Designing a Minibinder Against a DUF4180 Domain-Containing Protein

Our target was a DUF4180 domain-containing protein from Gammaproteobacteria, and the sequence we worked with may be only one domain of it.

Target sequence: MAAIHREGSGLILGSHDEIAEVLSRSLSQSGIVLNERDLAPAFFDLSTRIAGELFQKIINYHSLLAIVVVDPARYGERFSELVHEHQDHSHIRFFKNQTDAELWLTAVT

The binder was a 77-residue minibinder, and it began as this sequence: SREELRERLARVLRRLSRNPRQFEYILNDLGIEVPRGEDGRVTPITPAQAEEIAQKIIELDMDDNPELKEVLFRMAQ

Structure prediction before any mutation:
Amino acid sequence: MAAIHREGSGLILGSHDEIAEVLSRSLSQSGIVLNERDLAPAFFDLSTRIAGELFQKIINYHSLLAIVVVDPARYGERFSELVHEHQDHSHIRFFKNQTDAELWLTAVT
Amino acid sequence: SREELRERLARVLRRLSRNPRQFEYILNDLGIEVPRGEDGRVTPITPAQAEEIAQKIIELDMDDNPELKEVLFRMAQ
Repeated sequence: MAAIHREGSGLILGSHDEIAEVLSRSLSQSGIVLNERDLAPAFFDLSTRIAGELFQKIINYHSLLAIVVVDPARYGERFSELVHEHQDHSHIRFFKNQTDAELWLTAVT
Repeated sequence: SREELRERLARVLRRLSRNPRQFEYILNDLGIEVPRGEDGRVTPITPAQAEEIAQKIIELDMDDNPELKEVLFRMAQ
């Protein structure tokens, strides 16, 4: 059983400029976990297309992304819908805690 | 140095080549021919192939897919 552990290390995803760094870490580590502390408000505003662009690239590069958000409703209805749409997604999923995110990445890697 | 970058990128490419779908997508997106075995399958690349591909990536014009080149260079850091 491979343990996958991704710590926040000064990464804040809040513009399109950080997408390359997120992708590079995901590719280097066979997937990445982003916590709320890694995400600026602009990420949760879907009209910025930051999340959409990141998700499309994760899919294209055949990589994996787990996002830990305790209460999606805090970020509005559209963000909650995004979370729901990804409940069974093969590359991108949301979790309420780090442990479940890491278990998923281990199971699918 | 440029030599150190090429060596690190070659190691990254060898690791990536162990995931054929991922490797194929990356090389196709860069416009670089994907090494294949006689059966047409993408196979893990040799150190020599990795060095050759790394050199091609370094020589690419930054305007020809700057984002993916940046991603690969970040992985090589």

Everything I describe was computed: a structure prediction model supplied the poses and also the verdicts of better or worse, and no assay was run.

The first mutant was Q22H/R74K. Our model estimated that Q22H/R74K greatly diminished binding, so the starting design remained the current lead. Q22 sat in the binder's second helix, where it packed against the target's L27 and its side chain hydrogen-bonded to the backbone of the target's Y61 and H62. R74, in the fourth helix, lay over the target's A20, E21 and S24 and formed a salt bridge with E21. The mutant was not placed with confidence, so its contacts cannot be read. Lysine keeps arginine's positive charge, so charge alone probably doesn't explain the loss.

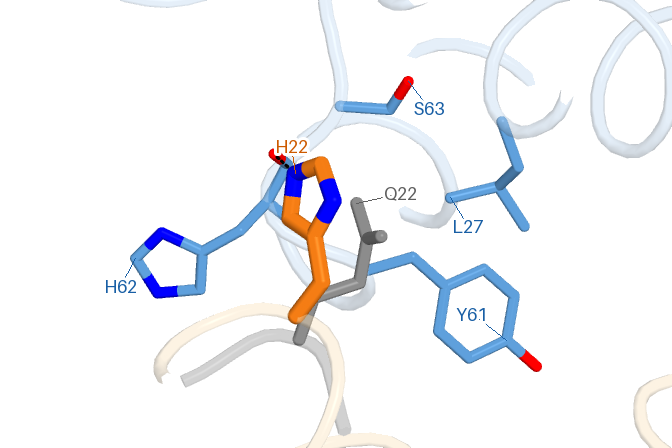
Close-up of Q22H, with the old side chain in gray, the new one in orange and the target's L27, Y61, H62 and S63 in blue. Only one of the repeated predictions is pictured each time, with dashes for its possible hydrogen bonds; only those that persist from model to model count as bonds in the text.

Next came E7R/R21E. Probably, E7R/R21E left the binder holding the target more tightly, and it became the current lead. Position 7, in the binder's first helix, had no steady contact with the target before or after. Position 21, in the second helix, faced the target's H62. R21 had only packed there, while E21 packed and also hydrogen-bonded to H62. A plausible reason is that a negative side chain suits a histidine, which can carry positive charge. Still, the two mutations were made together, so the credit is not settled.

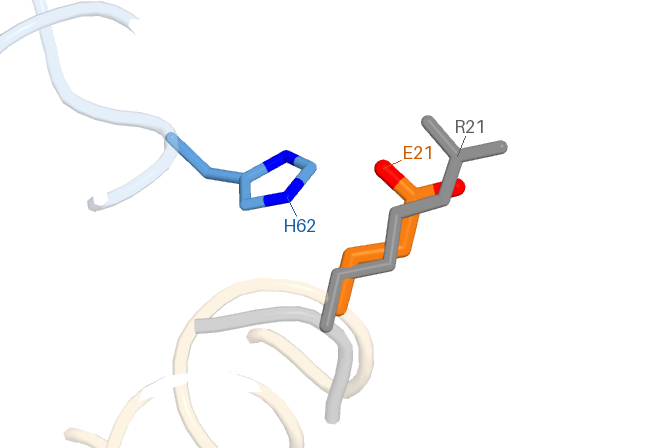
Close-up of R21E, showing the target's H62.

Then we had R15K/M75L. So, R15K/M75L versus the current lead: the variant was predicted to bind much weaker, and the lead stood. R15, in the binder's first helix, had packed on the target's S28 and hydrogen-bonded to the backbone of L27 and S28. K15 kept the charge but only grazed S28. At position 75, near the end of the fourth helix, methionine had packed on the target's S24 and L27, and leucine kept both and added S28. The lost hydrogen bonds at position 15 may have mattered, though this pair cannot separate the two mutations.

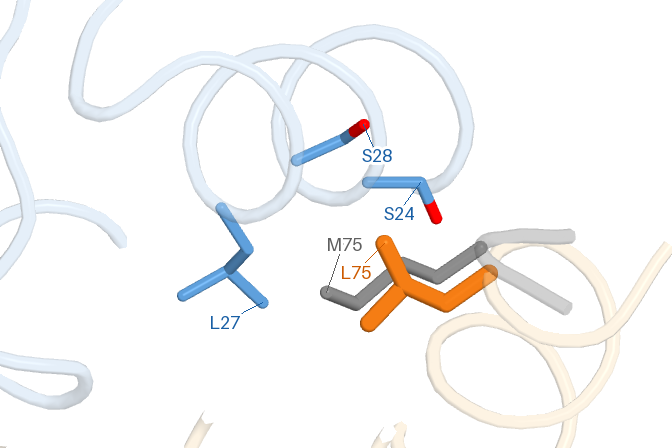
Close-up of M75L, showing the target's S24, L27 and S28.

The next mutant was V12L/V71A. The binder bearing V12L/V71A was predicted to engage the target far less tightly than the current lead did, so it was set aside. V12, in the first helix, had no steady contact with the target. V71, in the fourth, packed on the target's A20, L23 and S24. The model gave no trustworthy placement for either new side chain. Alanine is smaller than valine and would offer less surface to that patch, which may be part of the reason.

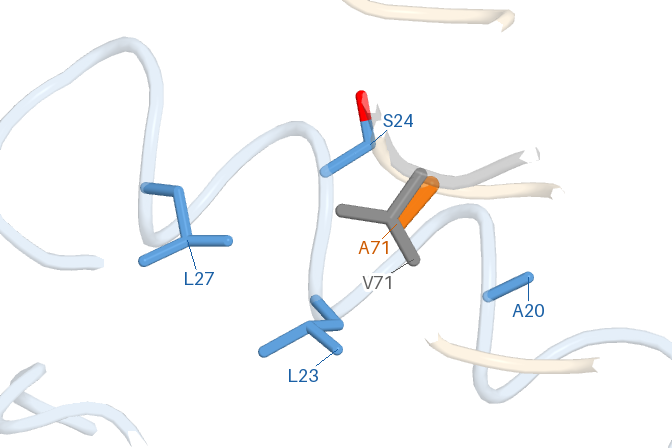
Close-up of V71A, showing the target's A20, L23, S24 and L27.

After that, we looked at E21R/Q22A, two neighbors on the second helix. Benchmarked against the current lead, E21R/Q22A ranked lower for predicted binding, and the lead was kept. R21 still packed on the target's H62 but lost the hydrogen bond that E21 had made. A22 was left with only slight contact with the target's L27, Y61 and H62, and the hydrogen bonds from Q22 were gone. Alanine's short, nonpolar side chain cannot make such bonds, a likely contributor. The binder's R15 also lost its packing on S28 and its hydrogen bond to the backbone of L27.

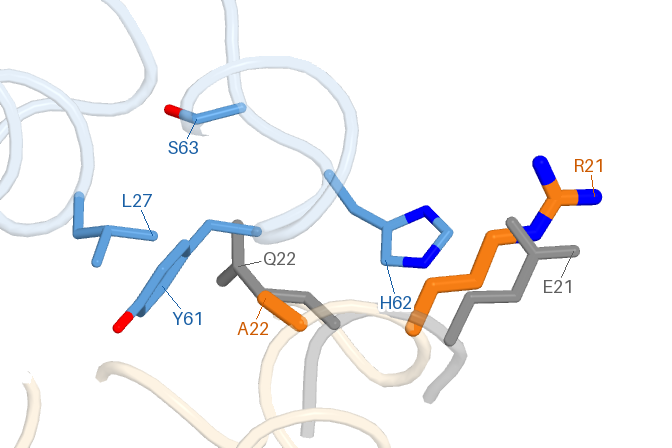
Close-up of Q22A and E21R, showing the target's L27, Y61, H62 and S63.

The following mutant was R15E/E67D. Our model estimated that R15E/E67D diminished binding, and the current lead did not change. E15 had no steady contact with the target, so R15's links to L27 and S28 disappeared. In the fourth helix, E67 had packed on the target's K57 and paired with it in a salt bridge, despite the like charge of the target's E53 nearby. D67 kept the salt bridge but lost the packing, as might be expected of a shorter acid. The binder's E21 also stopped packing on H62. Either mutation could have contributed.

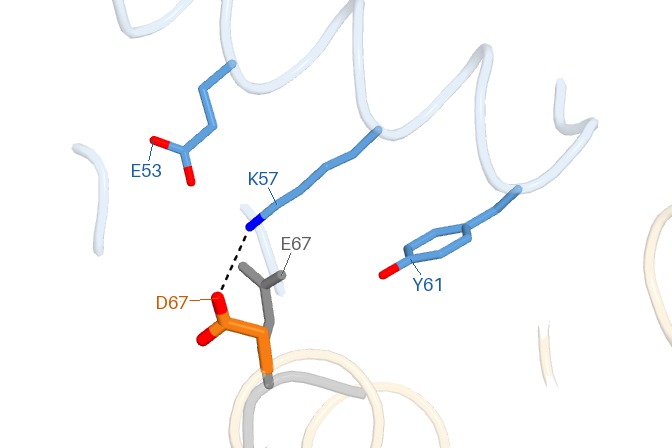
Close-up of E67D, showing the target's E53, K57 and Y61.

R15E came back in the next mutant, R15E/L68W. Probably, R15E/L68W left the binder holding the target much less tightly, so the lead stayed in place. Again, E15 had no steady contact. L68, in the fourth helix, had packed on the target's Y61, but W68 hardly met it. Tryptophan is aromatic and might have been expected to suit a tyrosine, yet it is also much bulkier than leucine, and there may not have been room for it.

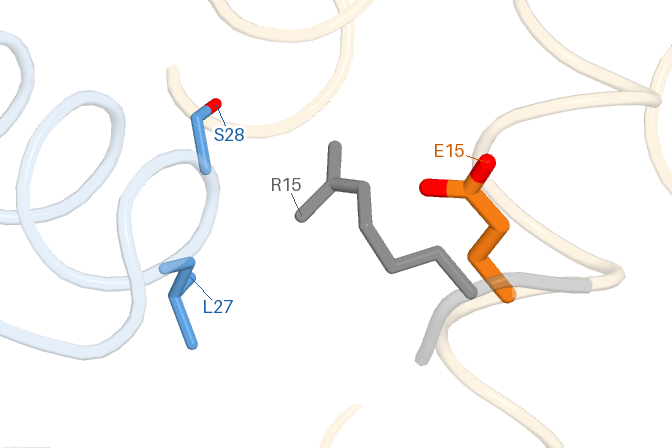
Close-up of R15E, showing the target's L27 and S28.

Then came E21Y/M75L. So, E21Y/M75L versus the current lead: the variant was predicted to bind much weaker, and we kept what we had. Y21 had little contact with the target's H62, where E21 had packed and hydrogen-bonded. L75 again packed on S24, L27 and S28. Elsewhere, the backbone of the binder's V71 gained a hydrogen bond to the target's S24, while R15 lost its bond to the backbone of S28. Replacing a charged side chain with a neutral one beside the histidine may have hurt.

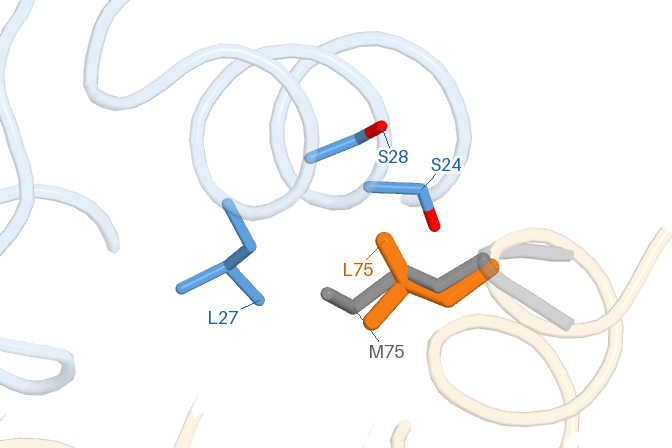
Close-up of M75L in the mutant that also carried E21Y, showing the target's S24, L27 and S28.

The next mutant was F73Y/R74L, both in the fourth helix. The binder bearing F73Y/R74L was predicted to engage the target more tightly than the current lead did, and it took over as lead. Position 73 had no steady contact with the target either way. R74 had packed on the target's E21 and S24 and formed a salt bridge with E21. L74 gave up that salt bridge and packed on A20 and S24. Nonpolar leucine probably suits the alanine, and the salt bridge seems to have been dispensable, although F73Y was never tested apart.

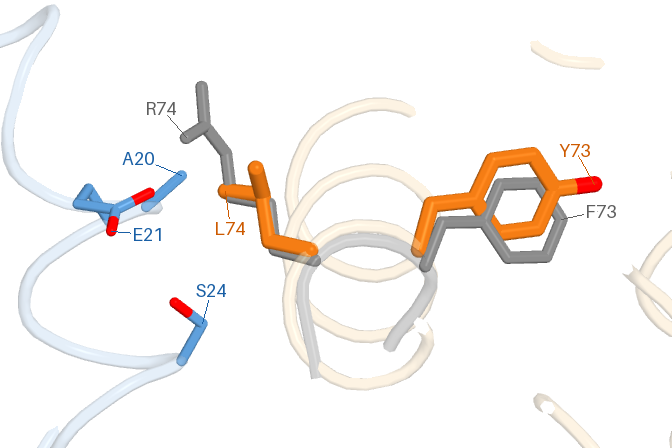
Close-up of R74L and F73Y, showing the target's A20, E21 and S24.

Against that new lead, we tried E21S/V71K. Benchmarked against the current lead, E21S/V71K ranked far lower for predicted binding, so it was dropped. E21 had been packing on and hydrogen-bonding to the target's H62, and V71 had been packing on A20, L23 and S24. Neither replacement was placed confidently. Lysine puts a long, charged side chain where a compact nonpolar one had been, which is a reasonable suspect, but E21S changed at the same time.

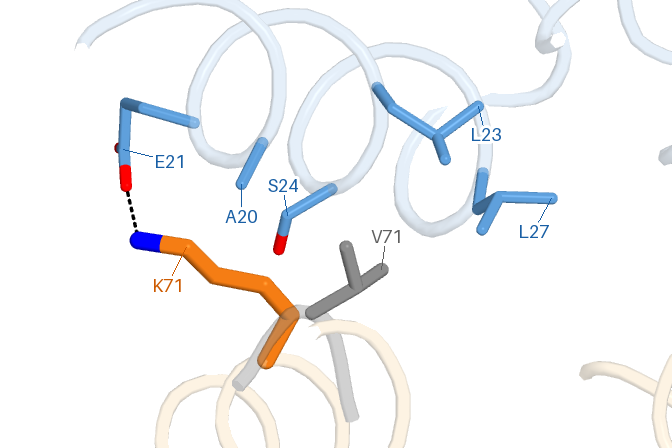
Close-up of V71K, showing the target's A20, L23, S24, L27 and E21.

Next was R14W/M75L. Our model estimated that R14W/M75L greatly diminished binding, and the lead held. Position 14, in the first helix, had no steady contact with the target as arginine or as tryptophan. L75 packed on the target's S24, L27 and S28, and its backbone gained a hydrogen bond to S24. On paper the interface had grown, so the contacts don't explain this result.

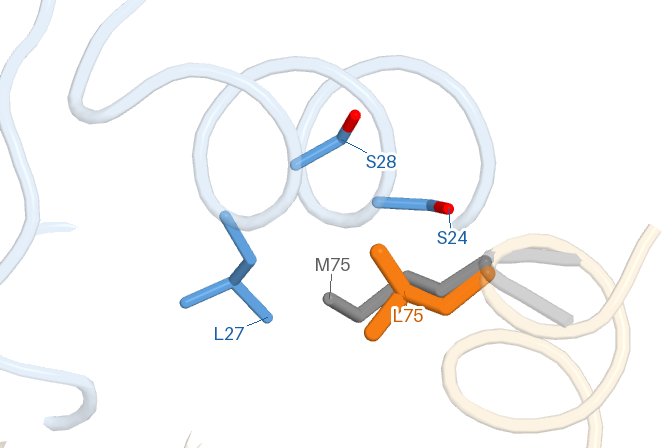
Close-up of M75L in the mutant that also carried R14W, showing the target's S24, L27 and S28.

The next mutant, V71L/M75L, changed two positions in the fourth helix. Probably, V71L/M75L left the binder holding the target less tightly, and the current lead was retained. L71 lost V71's contact with the target's A20 but kept L23 and S24 and reached L27 and Y61. L75 once more added S28. Leucine's extra size at position 71 may have disturbed the fit, but the contact lists alone would not have predicted a loss.

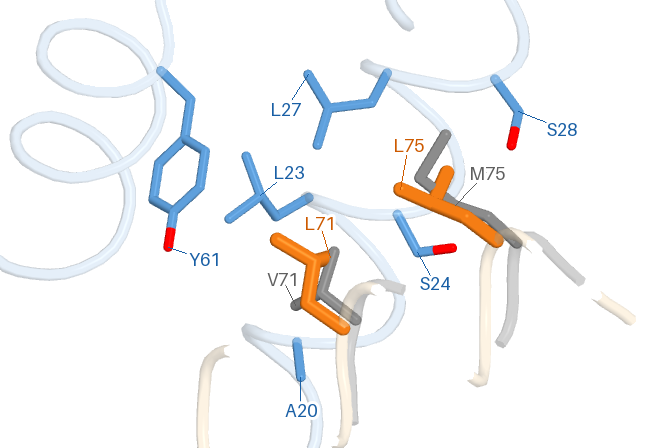
Close-up of V71L and M75L, showing the target's A20, L23, S24, L27, S28 and Y61.

Then we had E21R/M75L. So, E21R/M75L versus the current lead: the variant was predicted to bind much weaker, and nothing was carried forward. R21 kept its packing on the target's H62 but lost the hydrogen bond, just as it had beside Q22A. L75 kept S24 and L27 and added S28. The return of positive charge next to the histidine may be part of the cost.

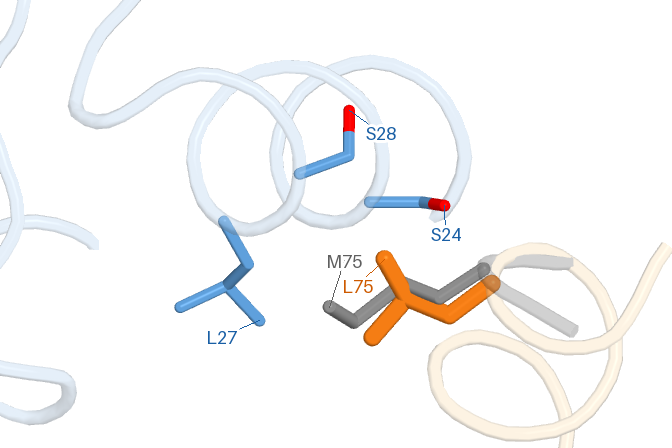
Close-up of M75L in the mutant that also carried E21R, showing the target's S24, L27 and S28.

After that came Q22R/V71T. The binder bearing Q22R/V71T was predicted to engage the target more tightly than the current lead did, and it became the new lead. R22 kept the packing on the target's L27 and the hydrogen bonds to the backbone of Y61 and H62, and it added packing on Y61. T71 still packed on L23 and S24 but let go of A20. Meanwhile, the binder's E67 gained packing on I19 and A20. Arginine's longer side chain probably helped it cover Y61, while threonine is close to valine in size. Which mutation mattered more is unknown.

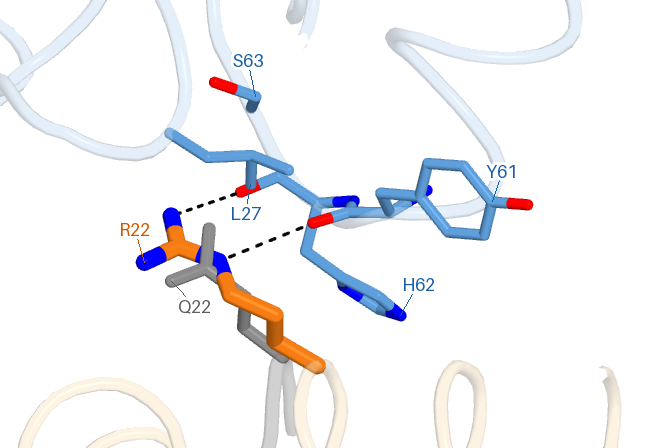
Close-up of Q22R, showing the target's L27, Y61, H62 and S63.

The next mutant was D64L/L74R. Benchmarked against the current lead, D64L/L74R ranked far lower for predicted binding, and the lead was unchanged. D64, in the loop before the fourth helix, had no steady contact with the target. L74 had been packing on A20, E21 and S24. The new side chains had no reliable placement. Returning a charged residue to a spot where leucine had settled may have cost something, but D64L could equally be to blame.

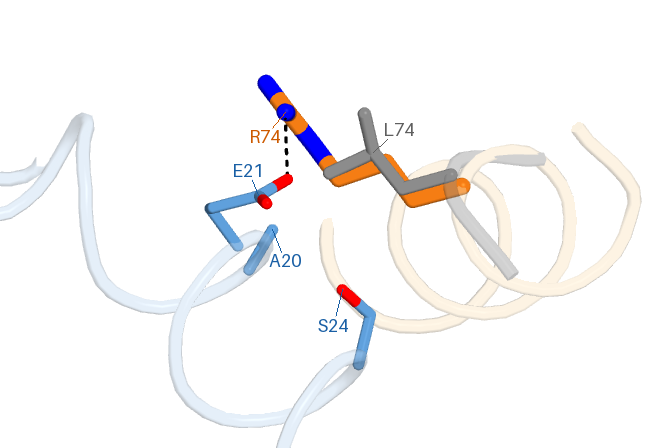
Close-up of L74R, showing the target's A20, E21 and S24.

Then we tried R22E/I26F on the second helix. Our model estimated that R22E/I26F greatly diminished binding, and the current lead stayed. R22 had packed on the target's L27 and Y61 and hydrogen-bonded to the backbone of Y61 and H62, while I26 had packed on Y61. The mutant's pose was too uncertain to interpret. Reversing the charge at 22 is one possible cause, and the bulkier ring at 26 is another.

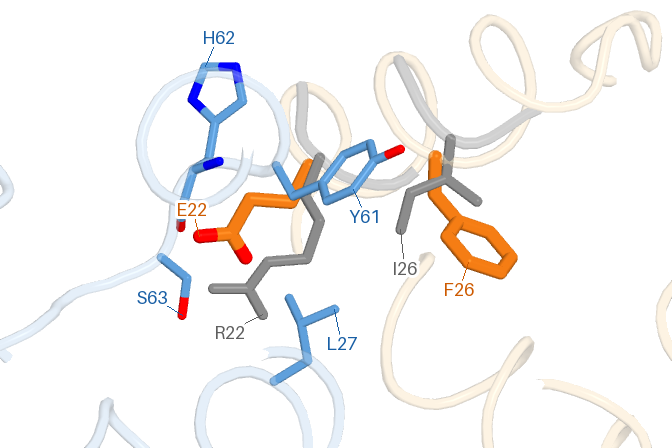
Close-up of R22E and I26F, with the variant laid onto the earlier design's pose and the target's L27, Y61, H62 and S63 shown.

That was the end of the series, so the overall best was the Q22R/V71T mutant, which also carried E7R, R21E, F73Y and R74L. It was predicted to bind far better than the starting design, with a confidently modelled interface. Its sequence is: SREELRRRLARVLRRLSRNPERFEYILNDLGIEVPRGEDGRVTPITPAQAEEIAQKIIELDMDDNPELKETLYLMAQ

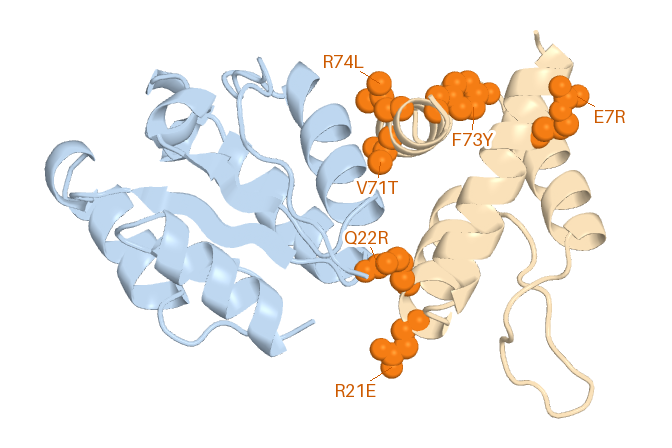
The whole final complex, with the target in pale blue, the binder in pale orange and the side chains that differ from the start as orange spheres.

So what does this target want from a binder? The predictions favor two helices sharing the work. On the second, position 21 faces the target's H62 and favored glutamate; arginine, tyrosine and serine all appeared in losing pairs. Position 22 favored a side chain that reaches L27 and Y61 and hydrogen-bonds to the backbone of Y61 and H62. Arginine did this in the best design, while histidine, alanine and glutamate came with losses. Y25 and I26 cover Y61, with Y25 also bonding to N60; Y25 was never varied.

On the fourth helix, position 67 favored glutamate, which pairs with K57 and packs nearby, and position 68 favored leucine against Y61. Position 71 wants something compact: threonine came with a gain, while alanine, leucine and lysine came with losses. Position 74 favored leucine over A20 and S24. At 75, methionine is the safer choice, since leucine lost in every pairing despite touching more of the target. R15 is less clear: changing it always accompanied a loss, yet it is absent from the final design's main contacts.

The things to avoid, then, are reversed charge at 21 or 22, bulk at 68, and long or charged side chains at 71. Hold these loosely, because every mutation was tested with a partner. And a longer list of contacts did not guarantee a better prediction.